# Interface chemistry of a minibinder for a MIP18 family-like domain

The target was a bacterial MIP18 family-like domain-containing protein, of which the sequence used may represent a single domain. Its binding site spanned a group of β-strands, where valines and a leucine lay among arginines and a histidine, and extended onto an adjoining helix and loops.

Target sequence: MRIHDSGEAKLQRRMPAAAPAPEGAGLVEQIKARIQEVHDPEIPVNLYDLGLIYEIRPSAASRSCVIRMTLTSANCPEAQSLPVQVQQAAESVDGIDHAHVVLVWEPAWDKSMMSDEAQLHLGLL

Starting minibinder of 91 residues: SRDERIKRRLREIALRVLRALGVRGVRLKDIRAALFLDPERGTLDIYVILFPHLAAELEYPLSYYRGMDWRRARRDIRREFRERVERLRRQ

The two are predicted to dock like this:
């Protein structure tokens, strides 16, 4: 009977989508909202709630931003595309033509950097 | 524009520095530069990034935007990238 079943979908269920940036939000909040649409390939949580985004520094005058981020593991091949995805997310914000993403390894990421909501979703609180 | 001329020269300097440090496969298109003018603090902040792994971060008086001290910039970029490359190799 039974199976082997692909009913494991509930183990891979993503957190509910983050709310859009409020009307009139500044560039940081707008960029944050778009980064919240980017998900880790292994953990069903967006990169911002995972605590992988260490800094967002926009400049309205130059229509650009710099984003410092890290990864949960340097060894995941799929995660190596995340800097490009973050760049593209930030560049989707009106007022940002160029996003410059830098991978950093200090401080080293750990699970306590996740938002409380993400930790609860994953059963860590 | 002045931004683009400064960025181009920063990227060219970084390319030469990274190659001299033994970083292989570096192409100019992999190097990005960003300038942040902060009149309130009186600074020109510069990021020169080998996307996405290495960055040189520099802070200068805002007056450098109108007249860059390129000898100092080359020295600083070399120092920043050397330190970061050495750190990566020490793992």
């Amino acid at each position: 009977m039974r199976i082997h079943d692909s009913g494991e979908a509930k183990l891979q269920r993503r957190m509910p989508a983050a709310a859009p940036a409020p009307e009139g939000a500044g560039l940081v909040e707008q960029i944050k909202a778009r980064i919240q649409e980017v998900h880790d390939p292994e953990i069903p949580v967006n990169l911002y709630d995972l605590g992988l985004i260490y800094e967002i520094r926009p400049s309205a005058a130059s229509r650009s931003c710099v984003i410092r981020m890290t990864l949960t593991s340097a060894n995941c091949p799929e995660a190596q595309s995340l800097p490009v995805q973050v760049q593209q997310a930030a560049e989707s914000v009106d007022g940002i033509d160029h996003a410059h993403v830098v991978l950093v390894w200090e401080p080293a990421w750990d699970k306590s950097m996740m938002s409380d909501e993400a930790q609860l979703h994953l059963g860590l609180l | 524009s002045r931004d683009e001329r400064i960025k181009r020269r920063l990227r060219e300097i970084a390319l030469r520095v990274l190659r001299a440090l033994g970083v292989r496969g570096v192409r100019l298109k992999d190097i990005r530069a960003a300038l942040f003018l902060d009149p309130e603090r009186g600074t020109l902040d510069i990021y020169v990034i080998l996307f996405p792994h290495l960055a040189a971060e520099l802070e200068y008086p805002l007056s450098y935007y109108r007249g860059m001290d390129w000898r100092r910039a080359r020295r600083d970029i070399r120092r920043e990238f050397r330190e970061r490359v050495e750190r990566l190799r020490r793992q």

All structures were modeled, and every effect on binding described here is a prediction drawn from them rather than a measurement. Each design was made from, and compared with, the best design up to that point, termed the parent.

## The binder's strands and flanking positions

The first change, A34->H, sharply decreased predicted affinity. In the parent, A34 on the binder's first strand only grazed target V66 and H100. The histidine design could not be placed reliably on the target, so its contacts offered no explanation.

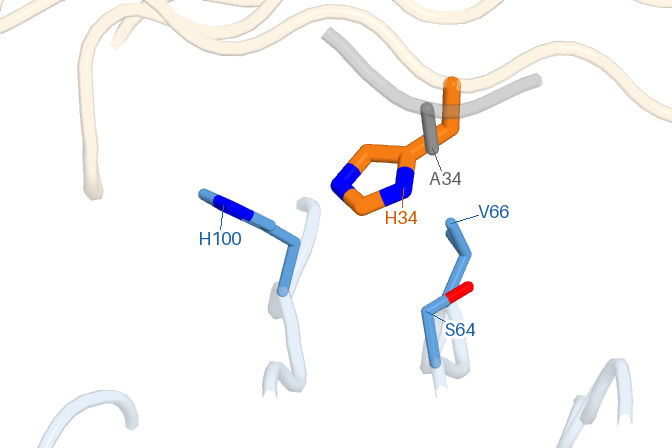
A34->H near target S64, V66 and H100, with the old side chain in gray, the new one in orange and target residues in blue. Throughout, dashed lines are the polar contacts of just the one model drawn; a bond that most other predictions lack is treated as absent in the text.

With H53->Y, predicted affinity was essentially unchanged. H53, in the loop after the binder's second strand, lightly touched target Q80 and L103, whereas tyrosine rested against L103. The closer nonpolar contact brought no evident benefit, and the parent was retained.

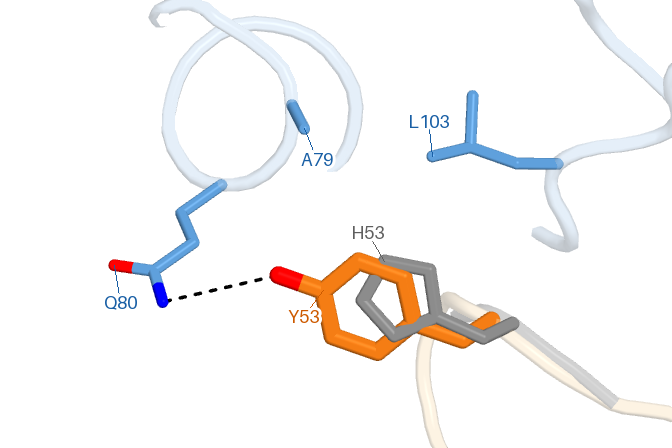
H53->Y beside target A79, Q80 and L103.

R87->E was computed to be neutral and was not kept. Neither side chain at this position in the binder's third helix made a persistent target contact, which probably explained why reversing the charge mattered so little.

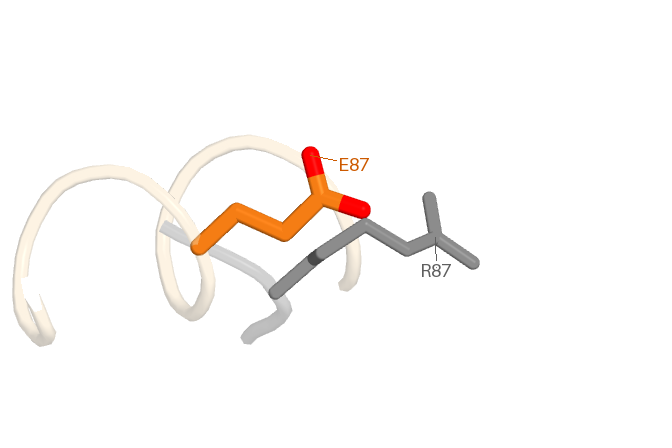
R87->E, with no target residue near enough to be drawn.

F36->Y was expected to reduce affinity. F36, on the first strand, lay against target R57, S59, C65 and V66. Tyrosine preserved that packing and added hydrogen bonds to target S64 and the backbone of R57, C65 and V66, but the main-chain hydrogen bond between binder P52 and target L103 disappeared. Accommodating the hydroxyl may have shifted the binder, so that a local gain was paid for elsewhere.

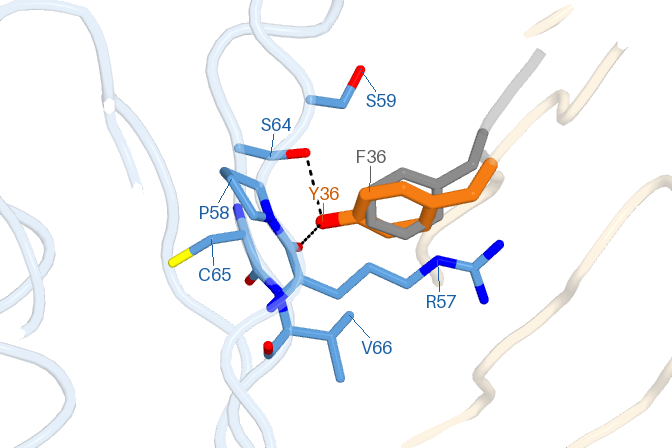
F36->Y among target R57, S59, S64, C65 and V66.

Predicted affinity was far lower for R41->Y + L50->I + P52->M. In the parent, the loop residue R41 sat near the similarly charged target R57, and L50 on the second strand had no lasting contact. P52, just beyond that strand, nestled against target P83 and L103 and bonded to the L103 backbone. The new design had no dependable binding geometry. Losing proline's rigidity was a plausible cause, but the changes could not be separated.

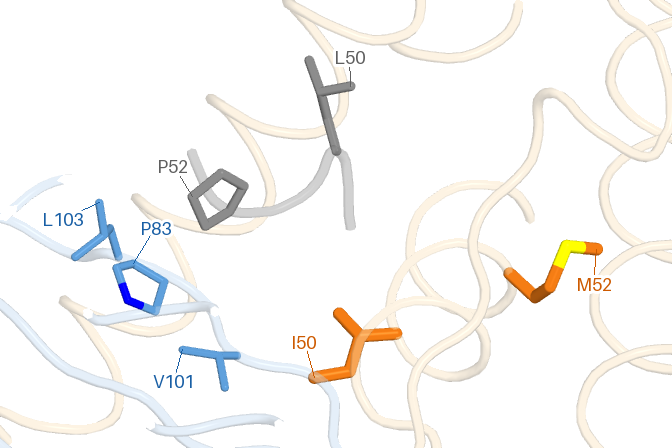
P52->M + L50->I, superimposed on the parent's pose, near target P83, V101 and L103.

A33->D was computed to be strongly unfavorable. A33, on the first strand, had only brushed target H100, and the aspartate design yielded no trustworthy complex. Aspartate is a poor strand former and is costly to shield from water, and either property could have contributed.

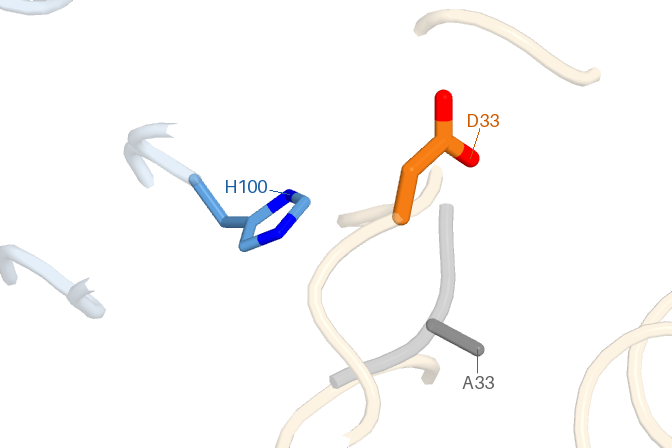
A33->D, superimposed on the parent's pose, beside target H100.

The combination R32->S + F51->N + P52->A decreased predicted affinity. R32 on the first strand had hydrogen-bonded to target Q87 and leaned on H100, while F51 on the second had covered target P83, V84 and V101. Neither replacement held a stable contact. A52 kept the backbone bond to target L103 but lacked proline's packing. Elsewhere, binder D38 gained a salt bridge to target R57 as D45 stopped packing there, and binder L54 replaced A55 against target V102. Reduced nonpolar contact may have been responsible, although no single change could be blamed.

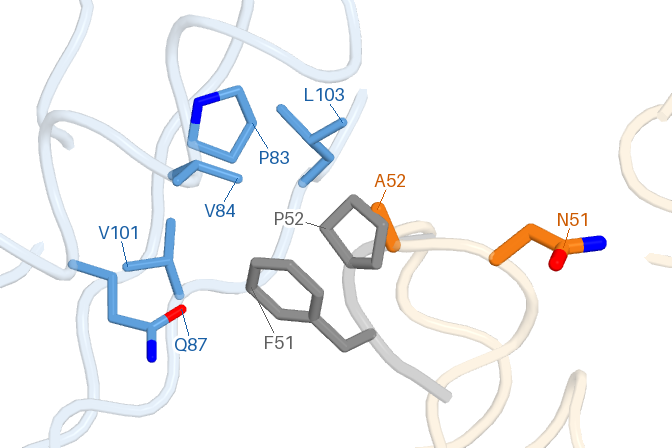
P52->A + F51->N facing target P83, V84, Q87, V101 and L103.

## The surfaces around target L103 and H100

H53->Q increased predicted affinity. Where histidine had made only glancing contacts, glutamine packed against target L103 and hydrogen-bonded to the backbone of A79. Its slender, flexible side chain apparently reached a polar partner that neither histidine nor tyrosine had engaged. Binder P52 also gained contact with target V101, binder E57 met target V102, and binder Q91 bonded to the backbone of target A74. In exchange, R32 lost its bond to target Q87, and F51 left target P83 and V84. This design became the parent.

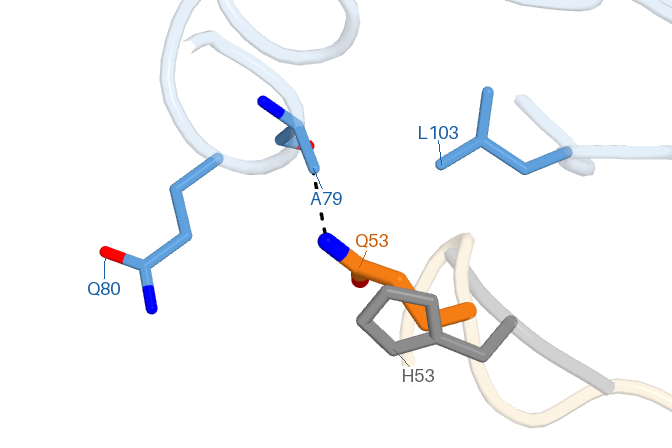
H53->Q beside target A79, Q80 and L103.

For A34->H + Y64->E + F81->Y, predicted affinity was higher. A34 had scarcely reached target V66, but H34 packed against V66 and H100 and hydrogen-bonded to the latter. Binder positions 64 and 81, in the second and third helices, had no persistent target contact before or after. Binder I49 lost its packing with target H100, and the Q91 bond to target A74 vanished.

Because A34->H alone had been strongly unfavorable in the starting design, the gain could not simply be assigned to histidine. Its effect seemed to depend on context, perhaps on Q53 or on the helical changes. All three changes were carried forward.

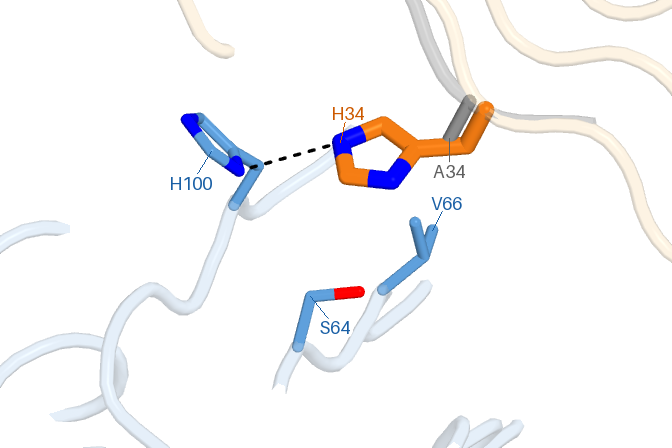
A34->H near target S64, V66 and H100.

## The region of target W105, L103 and R68

R87->M was expected to reduce affinity greatly. Unlike in the starting design, binder R87 now rested against target W105. Methionine did so too, so the contacts alone did not explain the result. One possibility was that arginine's positive charge interacted favorably with the aromatic ring, as a neutral side chain could not.

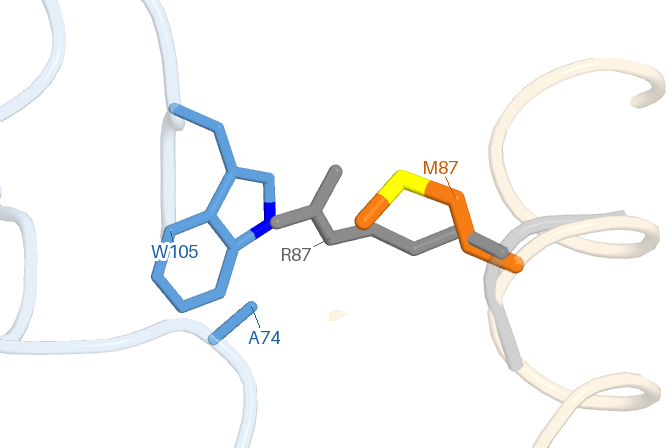
R87->M near target A74 and W105.

A large decrease in predicted affinity followed Q53->G. Glutamine had packed against target L103, which glycine hardly touched. Removing the side chain probably cost both buried surface and loop stiffness, since glycine allows the backbone many more conformations.

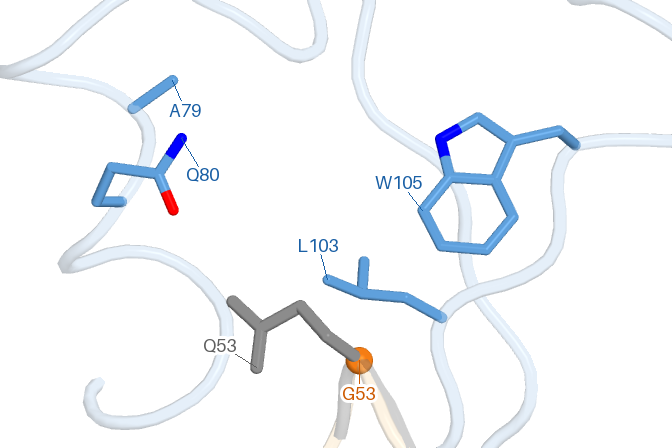
Q53->G near target A79, Q80, L103 and W105.

E57->R was computed to be highly unfavorable. Binder E57, on the third strand, had formed a salt bridge with target R68 and packed against R68 and V102. The new arginine instead lay close to the target's own R57 and R68, most likely turning attraction into repulsion. Binder Y47 also switched its hydrogen bond from target R57 to E55. Binder R41 was no longer near target R57, but any relief this gave was insufficient.

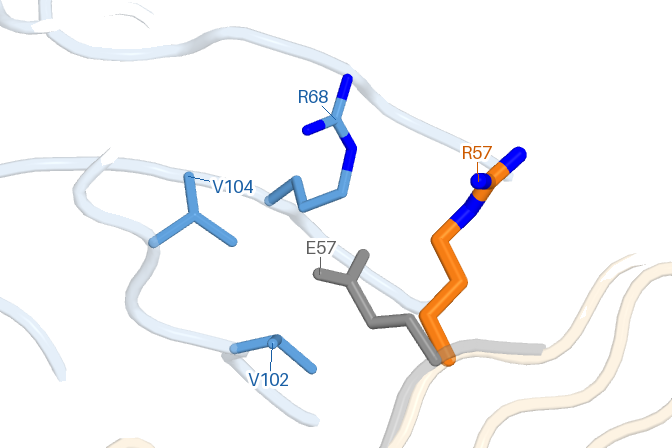
Binder E57->R beside target R68, V102 and V104.

Predicted affinity was much lower with R87->W. Tryptophan kept the packing that arginine had made with target W105 and added contact with A74. As with methionine, nonpolar contact appeared unable to replace what arginine supplied.

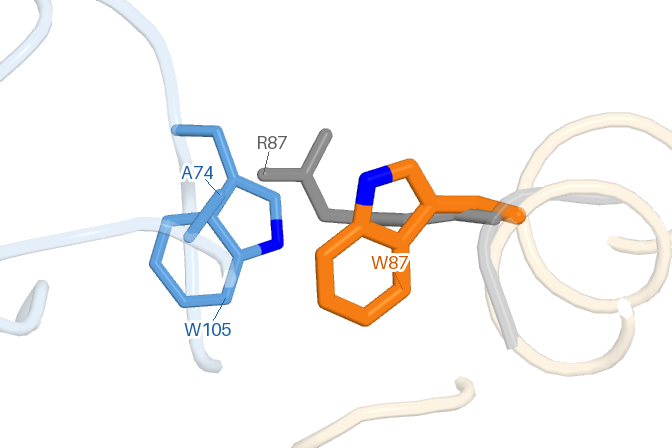
R87->W near target A74 and W105.

R87->Y decreased predicted affinity steeply. Tyrosine gave up the packing with target W105 and only skimmed A74 and N75. The results at this position suggested that arginine mattered once it engaged W105, and that the earlier tolerance of glutamate reflected a parent lacking that contact.

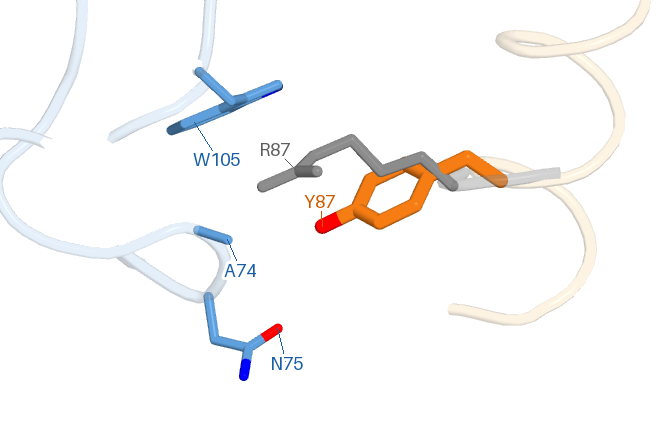
R87->Y near target A74, N75 and W105.

## Along the target strand from H100 to L103

Q53->F was expected to reduce affinity severely. Glutamine had lain against target L103, whereas the phenylalanine design had no reliably modeled placement. A rigid ring without hydrogen-bonding groups may have suited this loop poorly. Bulk alone was a doubtful explanation, because tyrosine had matched histidine in the starting design.

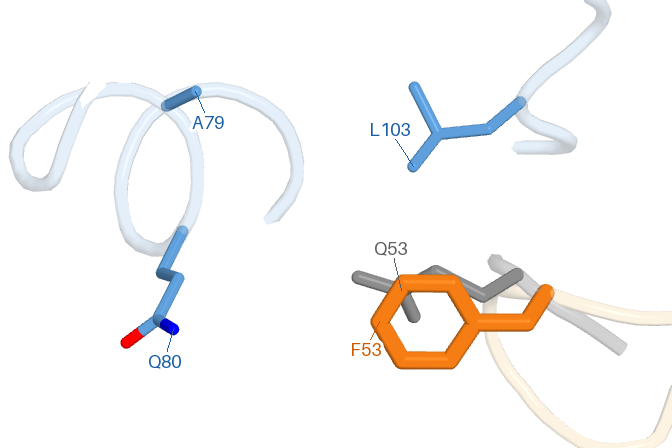
Q53->F beside target A79, Q80 and L103.

With I49->V, predicted affinity was far lower. I49, on the binder's second strand, sat against target V102, while valine made only marginal contact with H100, V101 and V102. Both residues are β-branched and favor strands, so the penalty probably arose because valine, one carbon shorter, no longer filled the space between the proteins.

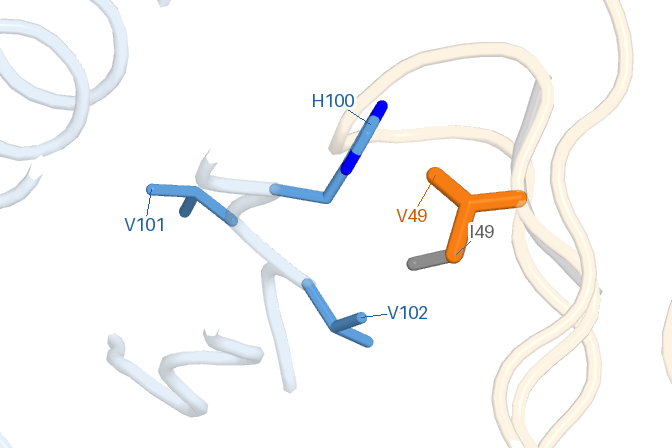
I49->V facing target H100, V101 and V102.

I49->W + P52->W + Q53->F was computed to be very unfavorable. The original residues together covered target P83, V101, V102 and L103, with P52 also making the backbone bond to L103. No credible complex emerged for the new design. The large rings may have overfilled a closely fitted surface, although Q53->F alone had already produced a large predicted loss, leaving the role of the tryptophans unresolved.

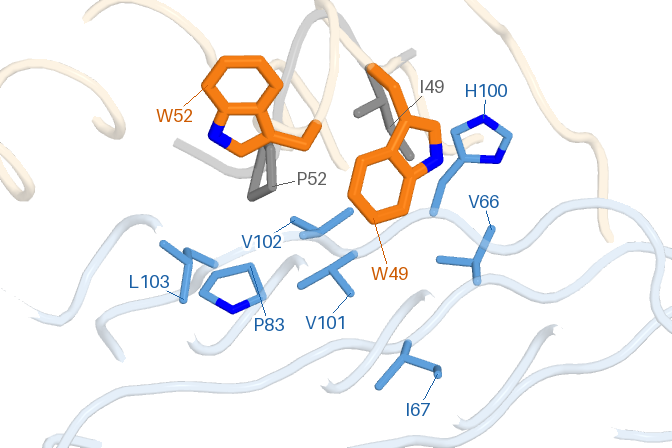
P52->W + I49->W, superimposed on the parent's pose, near target V66, P83 and H100 to L103.

R32->S was expected to enhance affinity. Arginine, having earlier lost its bond to target Q87, merely leaned on H100. Serine hydrogen-bonded to H100, while binder H34 gave up its own bond to that residue but stayed packed against it. A short polar side chain may have engaged the histidine at a lower cost in flexibility. The same change had made no stable contact in the earlier design with F51->N + P52->A, so its benefit probably depended on its surroundings. It was retained.

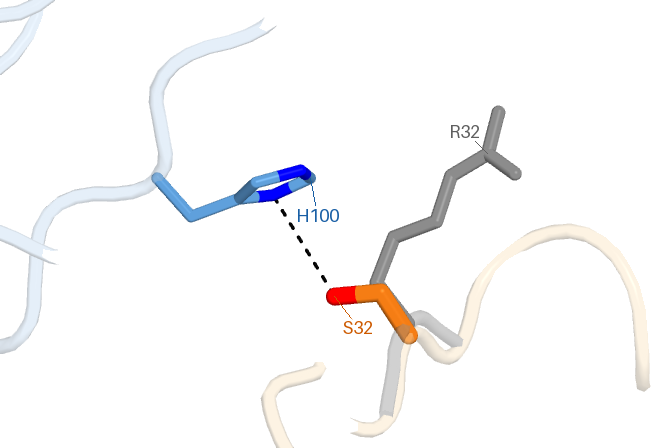
R32->S beside target H100.

## The interface as a whole

The best design carried R32->S + A34->H + H53->Q + Y64->E + F81->Y. Its predicted affinity was far higher than that of the starting design, and its interface was modeled with confidence.

Final sequence: SRDERIKRRLREIALRVLRALGVRGVRLKDISAHLFLDPERGTLDIYVILFPQLAAELEYPLSEYRGMDWRRARRDIRREYRERVERLRRQ

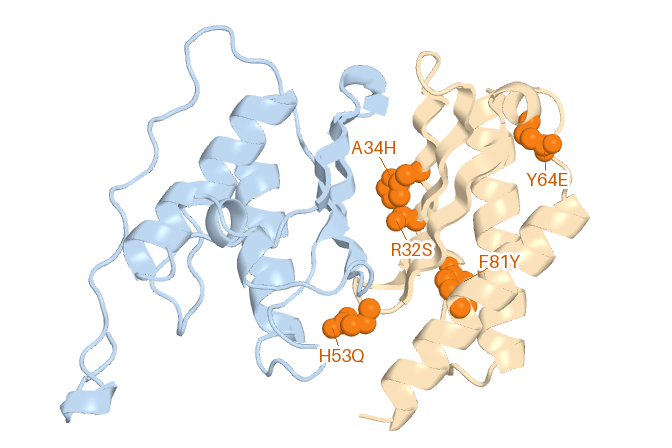
The whole final complex, with the target in pale blue, the binder in pale orange and side chains that differ from the start as orange spheres.

The predictions favored a close nonpolar fit along target V101 to L103, with binder I49 against V102 and P52 against P83, V101 and L103, backed by a main-chain bond to L103. Binder F36 and Y47 supplied aromatic packing over target R57 and V66, with phenylalanine preferred to tyrosine at position 36. Around this core, polar side chains of suitable reach were favored: Q53 for target L103 and the A79 backbone, and S32 for target H100. Binder H34 covered target V66 and H100, but was accepted only alongside other changes.

The target's arginines were met by acidic residues, binder D38 and D45 for R57 and binder E57 for R68, while target W105 was best partnered by binder R87. The predictions argued against a positive charge at binder position 57, aspartate at 33, a shorter side chain at 49, glycine or phenylalanine at 53, and methionine or aromatic residues at 87. Every design that replaced P52 was also computed to be unfavorable, although that position was never changed alone.